# A minibinder for a DUF695 domain-containing protein

The target was a DUF695 domain-containing protein from Thiothrix.

Target sequence: MSDNTSNPAEPVWTVVQQATADDGLHLLRVLDVGANFPFRNYPERFSLLWEFTELDAEGLPSAAELTRMKDFENALCAVMQADHAALLVMVFTEPAHREFIWLARNKSAFSNRLNTAESLGAKLPITLDHETDTQGEFYLSYATKVLERLKQKP

Starting binder: SEYKKVEVLILRSPVRLSPDEMEAVLRELHRELGGRPGVTYIIPPIAEERDENGNIIYVYKIIILYR

Modelled complex:
């Protein structure tokens, strides 16, 4: 028996980095939601796309922009988790943007809490997109490839 | 396309890494390996150990796939 001394509610993330010869680093972090996660209770998938506006000499977001993204993510997680309105399940980091994938109980719950998080700071370079996905198919298509591959040893 | 080579590294950490810290580890490793193309995973801790003082040490597995 493994005695997990971490708080049972702590998120379990896997990070995957793909590097190609031509175009930098592509990262995906995936939350393990567990085998019994009730996707049908979180049918509304939101994509928050943060376009990078300030790059350092290496082509990565500046330290200040990384801090703003981290602060935004933390603030949004806090308001979404207080009453289980939504769950952050994946984050894509691409050369020009970062995309946050949320599963939400309903549109208004997500939108109202997003407005609360945005009102706390300067205007953010965010584009919002939404699609209903009652079976969590988008999440599962990526999570299955990542998590199942790691369980299958060569 | 299939990967032909797999390498495994073990990272022992006195703190549980946030997702941002996990990303930073992979980014730094990529630079240290000379920018070689491939796919790298850092997964949740495979073990928690205790040091001589009873402090938790988180054991991370990093898997590197090359073409």
């Amino acid at each position: 028996m493994s005695d997990n001394t971490s708080n049972p509610a702590e998120p379990v993330w896997t990070v995957v980095q793909q590097a190609t010869a031509d175009d930098g680093l592509h990262l995906l972090r995936v939350l393990d939601v567990g085998a019994n996660f009730p996707f049908r209770n979180y049918p509304e998938r939101f994509s928050l796309l943060w376009e990078f506006t300030e790059l350092d000499a290496e082509g990565l977001p500046s330290a200040a922009e990384l801090t703003r993204m981290k602060d935004f993510e933390n603030a949004l997680c806090a308001v979404m988790q207080a009453d289980h309105a939504a769950l952050l399940v994946m984050v894509f980091t691409e050369p020009a943007h970062r995309e946050f994938i949320w599963l939400a109980r309903n549109k208004s719950a997500f939108s109202n809490r997003l407005n609360t998080a945005e009102s706390l700071g300067a205007k953010l370079p965010i584009t919002l997109d939404h699609e209903t996905d009652t079976q969590g198919e988008f999440y599962l298509s990526y999570a299955t490839k990542v998590l199942e591959r790691l369980k299958q040893k060569p | 396309s299939e990967y032909k080579k797999v390498e495994v590294l073990i990272l022992r950490s006195p703190v549980r890494l946030s997702p941002d810290e996990m990303e930073a580890v992979l980014r730094e490793l990529h630079r240290e390996l000379g920018g070689r193309p491939g796919v790298t995973y850092i997964i949740p801790p495979i073990a928690e150990e205790r040091d001589e003082n009873g402090n938790i040490i988180y054991v991370y597995k990093i898997i590197i796939l090359y073409r």

All the structures were computed, so please take every binding outcome as a prediction rather than a measurement.

## The binder's second strand

We began with Y to D at position 41, on the binder's second strand. The predicted effect on its hold on the target: far looser. Binder Y41 had rested against target V16, V146, R149 and L150, a largely hydrophobic patch, and with aspartate there the binder could not be placed reliably. A short, charged side chain was probably a poor replacement for a broad ring on that surface. The starting binder remained our best so far, the incumbent.

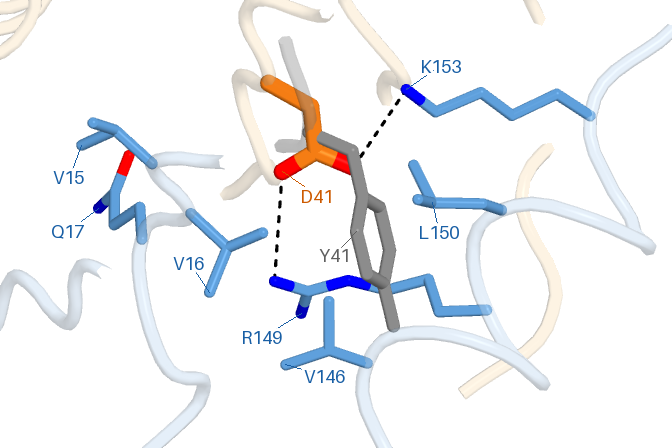
Y to D at binder position 41 near target V16, V146, R149 and L150, with the old side chain gray, the new one orange and target residues blue. Each close-up shows one of several predicted models, with close polar atoms joined by dashes; the text goes by what most predictions agree on, which may be fewer bonds.

Next came Y to N at position 41 with R to M at position 50, a design predicted to bind far less tightly than the incumbent. Binder R50, farther along the strand, had only grazed target T5, and again no dependable complex emerged. Neither substitution was tested alone, but a neutral polar residue at 41 fared as badly as a charged one, which pointed toward the loss of the ring.

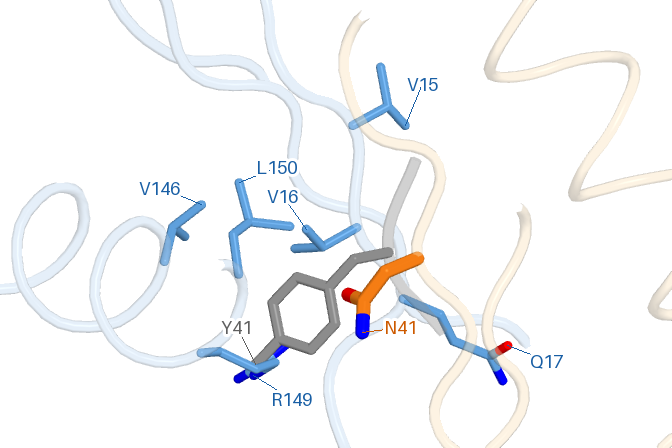
Y to N at binder position 41, with target V16, V146, R149 and L150.

I to V at position 42 with I to E at position 56 was then weighed against the incumbent, and its predicted binding was judged far worse. Binder V42 kept the backbone hydrogen bond to target V15 but lost the packing against it, while position 56, on the third strand, lost a faint contact with target T5. Binder E23, Y41 and P44 also came away from target V15, V146 and W13, respectively. The blame could not be divided between the substitutions.

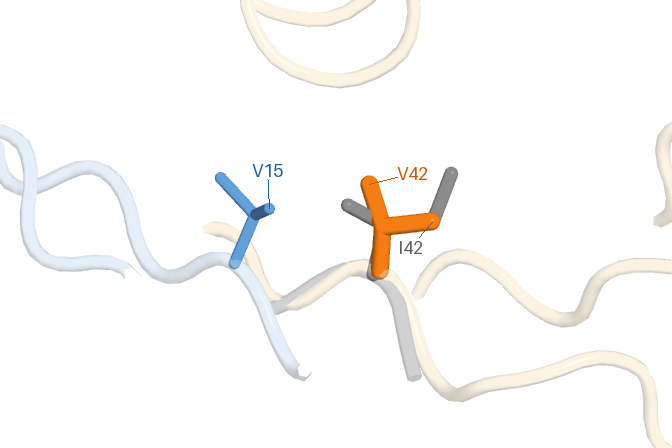
I to V at binder position 42, beside target V15.

With T to S at position 40, modelled recognition of the target was intact, and the incumbent stayed. Both residues made the same backbone hydrogen bond with target Q17. Strands pair through their main chains, which probably explained why threonine's methyl group was dispensable.

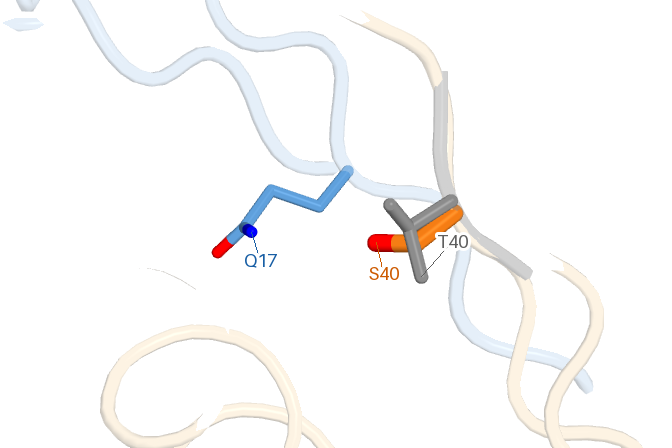
T to S at binder position 40, beside target Q17.

When we introduced E to N at position 23 and V to P at position 39, what we saw was far looser predicted binding. Binder E23, on the helix, had lain against target V15 and L27 and formed salt bridges with target R29 and R98, while binder V39 had touched target Q18. The new design found no convincing placement. Asparagine lacks the charge for those bridges and proline lacks the backbone NH used in strand pairing, so either could have hurt.

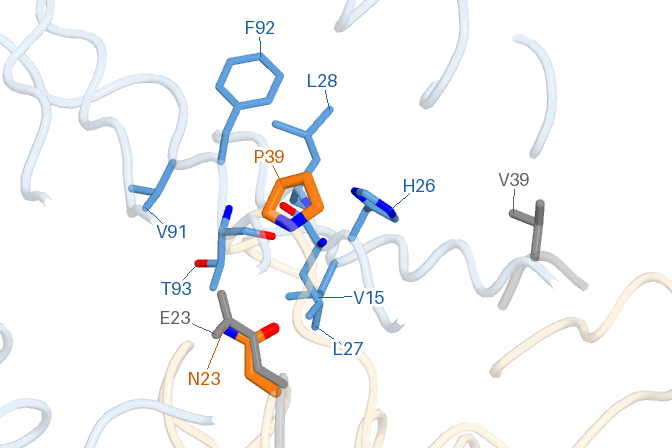
E to N at binder position 23 and V to P at position 39, laid onto the earlier design's pose near target V15, L27 and T93.

I to V at position 42 returned, now with E to N at position 48. The predicted hold: neither tighter nor looser, so the incumbent stood. Position 48 lost its light touch on target T5 and S6, and binder V42 left target V15 for V16 and L150. Binder V39 and Y41 gained backbone hydrogen bonds to target A19 and Q17, as though the strand had slid by one residue. Valine at 42 was therefore tolerable in at least one setting, perhaps because the strand could pair another way.

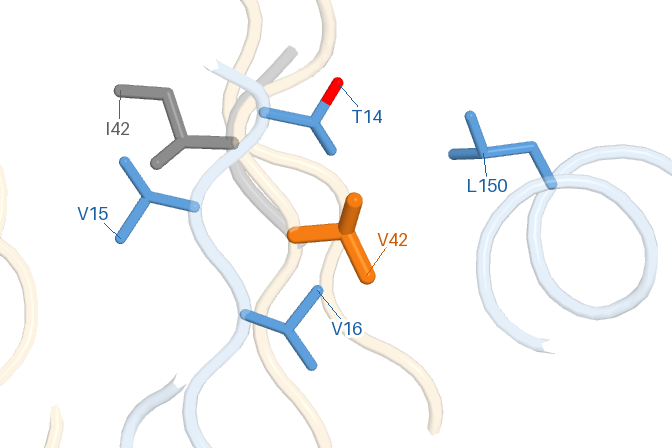
I to V at binder position 42, with target T14, V15, V16 and L150.

## The helix and the neighboring strands

Taken together, E to K at position 28 and E to I at position 48 gave a design expected to bind more tightly than the incumbent. The contacts did not explain it. Position 28, on the helix, had no lasting contact with the target before or after, and position 48, on the second strand, merely stopped brushing target T5 and S6. A less negative binder or a steadier strand might have helped. This design became the incumbent, and both substitutions were carried forward.

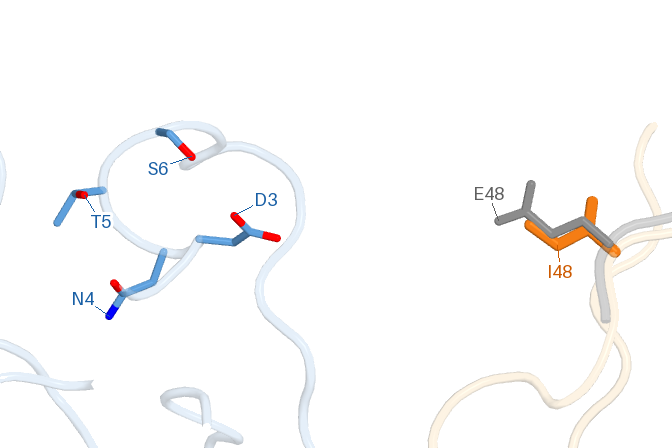
E to I at binder position 48, with target D3, N4, T5 and S6.

Against that incumbent, E to L at position 23 with L to M at position 26 was judged far worse in predicted binding. Binder E23 had contacted target L27 and bridged to target R98. Binder L26, a helical turn away, had nestled against target V15 and Q17, with a hydrogen bond from its backbone to the latter. No trustworthy arrangement remained, perhaps because the charge was gone, or because flexible methionine fitted less well than branched leucine.

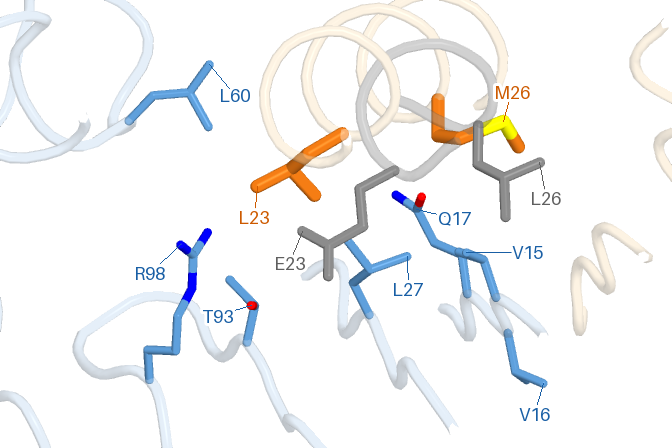
E to L at binder position 23 and L to M at position 26, with target V15, Q17, L27 and R98.

With L to H at position 26 and I to N at position 63, computed recognition was far poorer. Binder L26 had covered target V15 and Q17, whereas binder I63, on the third strand, had only skimmed target L150. The new complex was too uncertain to read. Both substitutions made hydrophobic positions polar, which could have disturbed the interface or the binder's own fold.

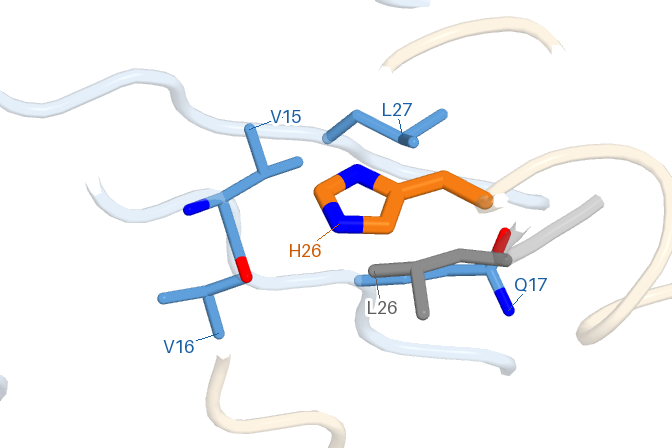
L to H at binder position 26, laid onto the earlier design's pose near target V15, Q17 and L27.

On introducing D to S at position 20 and E to R at position 23, we saw much looser predicted binding. These helix acids had faced a basic patch, with binder D20 bridging to target R29, K70 and R98, and binder E23 to target R98. The design had no well-defined bound position. Removing both acids and pointing an arginine toward that patch plausibly turned attraction into repulsion.

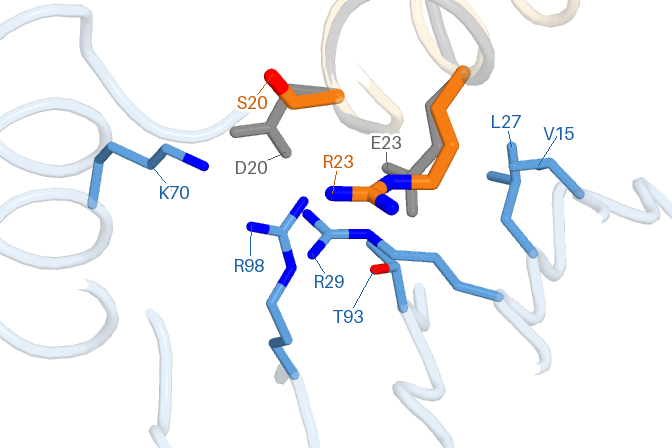
D to S at binder position 20 and E to R at position 23, laid onto the earlier design's pose near target R29, K70 and R98.

## The binder's sheet and a loop

We moved to I to P at position 43 with L to E at position 65. The effect on the modelled hold: about none. On the second strand, binder P43 still met target L150, as isoleucine had. On the third, binder E65 turned a glancing contact with target R149 into packing and a salt bridge. However, binder I42 lost its packing with target V15, and binder D20 its bridge to target R29. Gains and losses may have cancelled, and neither substitution was kept.

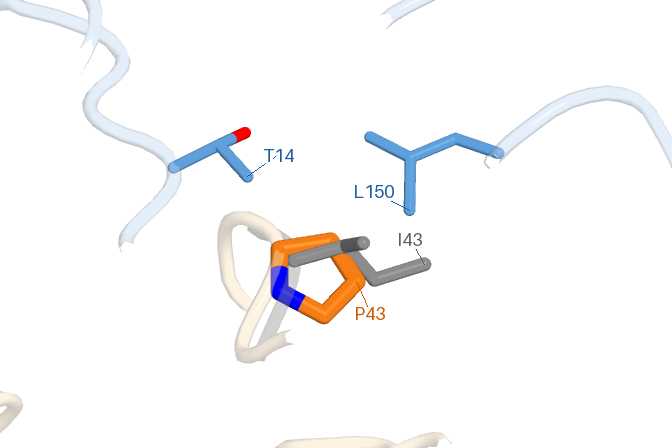
I to P at binder position 43, with target T14 and L150.

Taken alone, V to K at position 15 was expected to bind about as tightly as the incumbent, and it was not adopted. This binder loop position made no persistent target contact with either side chain. The bridge from binder D20 to target R29 disappeared again, suggesting that it contributed little.

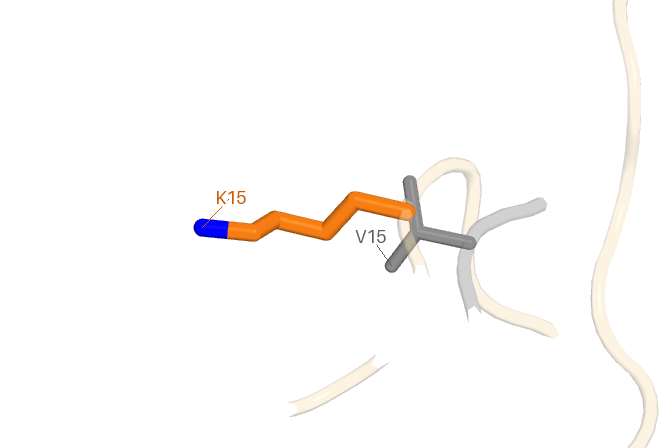
V to K at binder position 15, with no target residue close enough to be drawn.

P to K at position 44 was compared with the incumbent, and its predicted binding was judged better. Proline, on the second strand, had sat against target V12 and W13, whereas lysine lay against target T14 and L150. Binder Y3 gained contact with target Q152, and binder V6 with target Q152 and K153. Binder D20 lost its bridges to target R29 and R98, but also left the like charge of target E73. Lysine formed no salt bridge, so the benefit may have come from its long aliphatic stem or from freeing the backbone of proline's ring. This design became the incumbent.

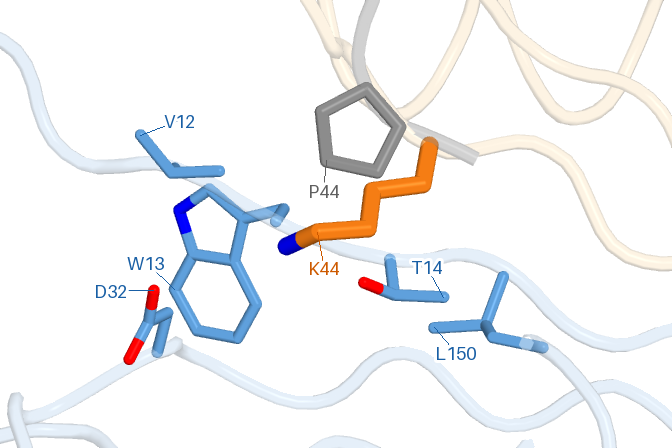
P to K at binder position 44, with target V12, W13, T14 and L150.

With K to P at position 44 and K to E at position 61, predicted recognition was far poorer. Proline returned to target V12 and W13, and position 61, on the third strand, traded a hydrogen bond to the backbone of target L150 for a salt bridge with target K153. The binder shifted, and its Y3 and V6 lost target Q152. Undoing the previous gain probably cost something, and glutamate could not donate lysine's hydrogen bond. The new salt bridge evidently did not compensate.

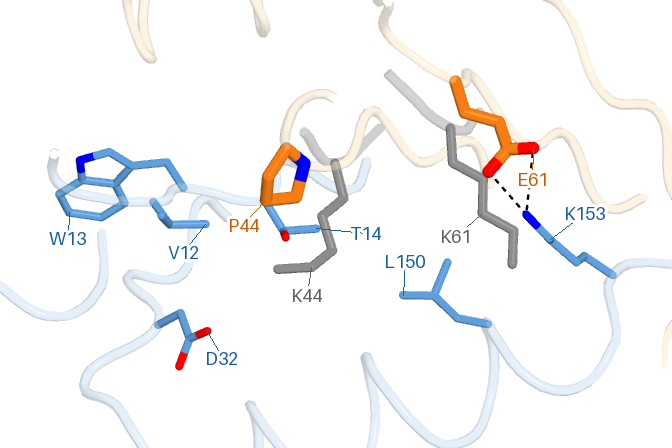
K to P at binder position 44 and K to E at position 61, with target V12, W13, L150 and K153.

## The helix face over target W13 and V15

When we introduced L to D at position 26, predicted binding became far looser. Binder D26 still touched target Q17 but no longer target V15, and binder Y3 lost target Q152. Here position 26 was changed in isolation, and the result suggested that this spot needed hydrophobic cover, which a small carboxylate that prefers water could not supply.

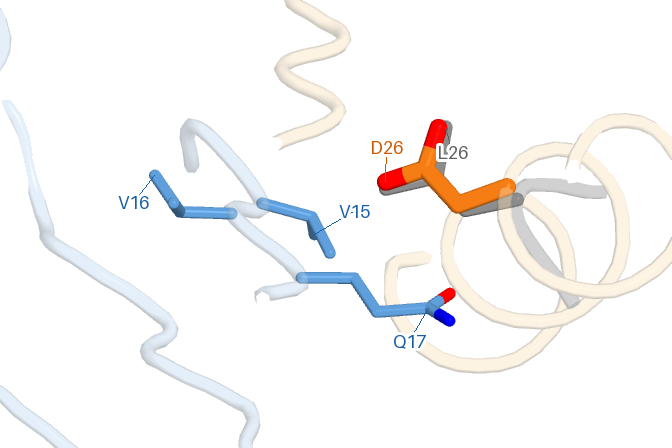
L to D at binder position 26, with target V15, V16 and Q17.

Then came D to N at position 20 with M to T at position 22. The predicted hold: looser. Position 20 made only marginal contact with target K70 either way. Binder M22 had spanned target W13 and V15, but threonine scarcely reached the latter, and binder P37 lost target T20 and A21. The shorter side chain at 22 seemed the likelier cause, although it was not tested alone.

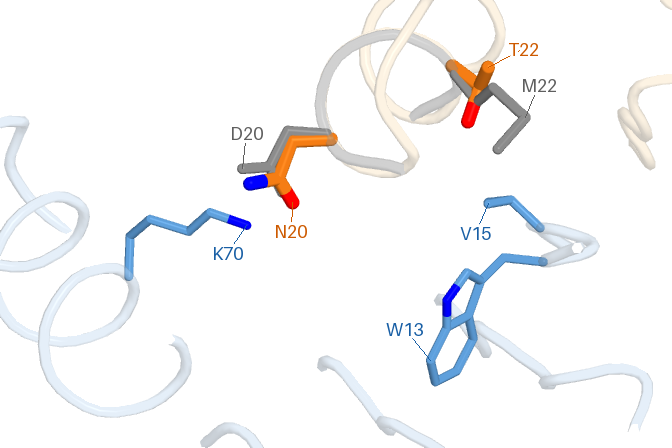
D to N at binder position 20 and M to T at position 22, with target W13, V15 and K70.

On its own, P to W at position 19 gave a design predicted to bind about as tightly as the incumbent. Tryptophan leaned on target W13 and R29 just as proline had, while binder R27 lost its backbone hydrogen bond to target Q17. The larger ring found no new partners and was not kept.

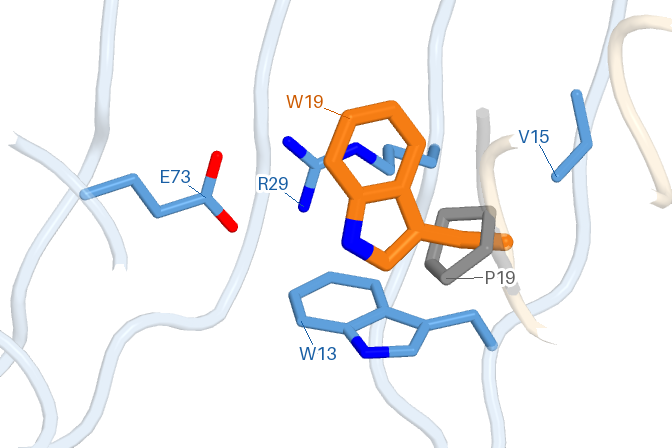
P to W at binder position 19, with target W13, V15, R29 and E73.

## The whole interface

The best design combined E to K at position 28, P to K at position 44 and E to I at position 48. It was predicted to bind far better than the starting binder, with a confidently modelled interface.

Final binder: SEYKKVEVLILRSPVRLSPDEMEAVLRKLHRELGGRPGVTYIIKPIAIERDENGNIIYVYKIIILYR

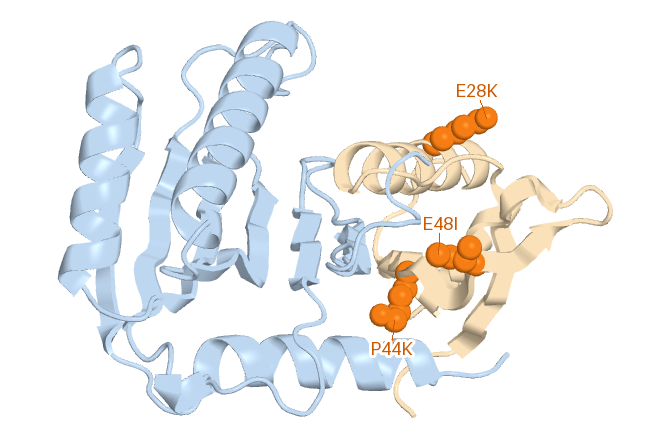
The final complex, with the target pale blue, the binder pale orange and the side chains that differ from the start as orange spheres.

So what did the predictions favor? At the center was a binder strand paired with the target's own. In the final model, binder V39, Y41 and I43 made backbone hydrogen bonds with target A19, Q17 and V15, a pairing one residue along from the start. Binder I42 now covered target V16, R149 and L150, as Y41 once had, so that patch appeared to want a hydrophobic partner in either arrangement. Lysine was favored over proline at 44, and binder Y3, V6, V8, K61, I63 and L65 lined the target's C-terminal end.

On the helix, the predictions favored keeping sizeable nonpolar side chains over target V15, most clearly leucine at 26 and probably methionine at 22. Glutamate at 23 looked worth keeping, although it was only replaced alongside other substitutions and its salt bridges were absent from the final model. Binder K28 and I48 were favored as a pair, while positions 15, 19 and 40 tolerated the substitutions tried. The predictions argued against small polar residues at 41, aspartate at 26, and giving up close packing in exchange for a salt bridge.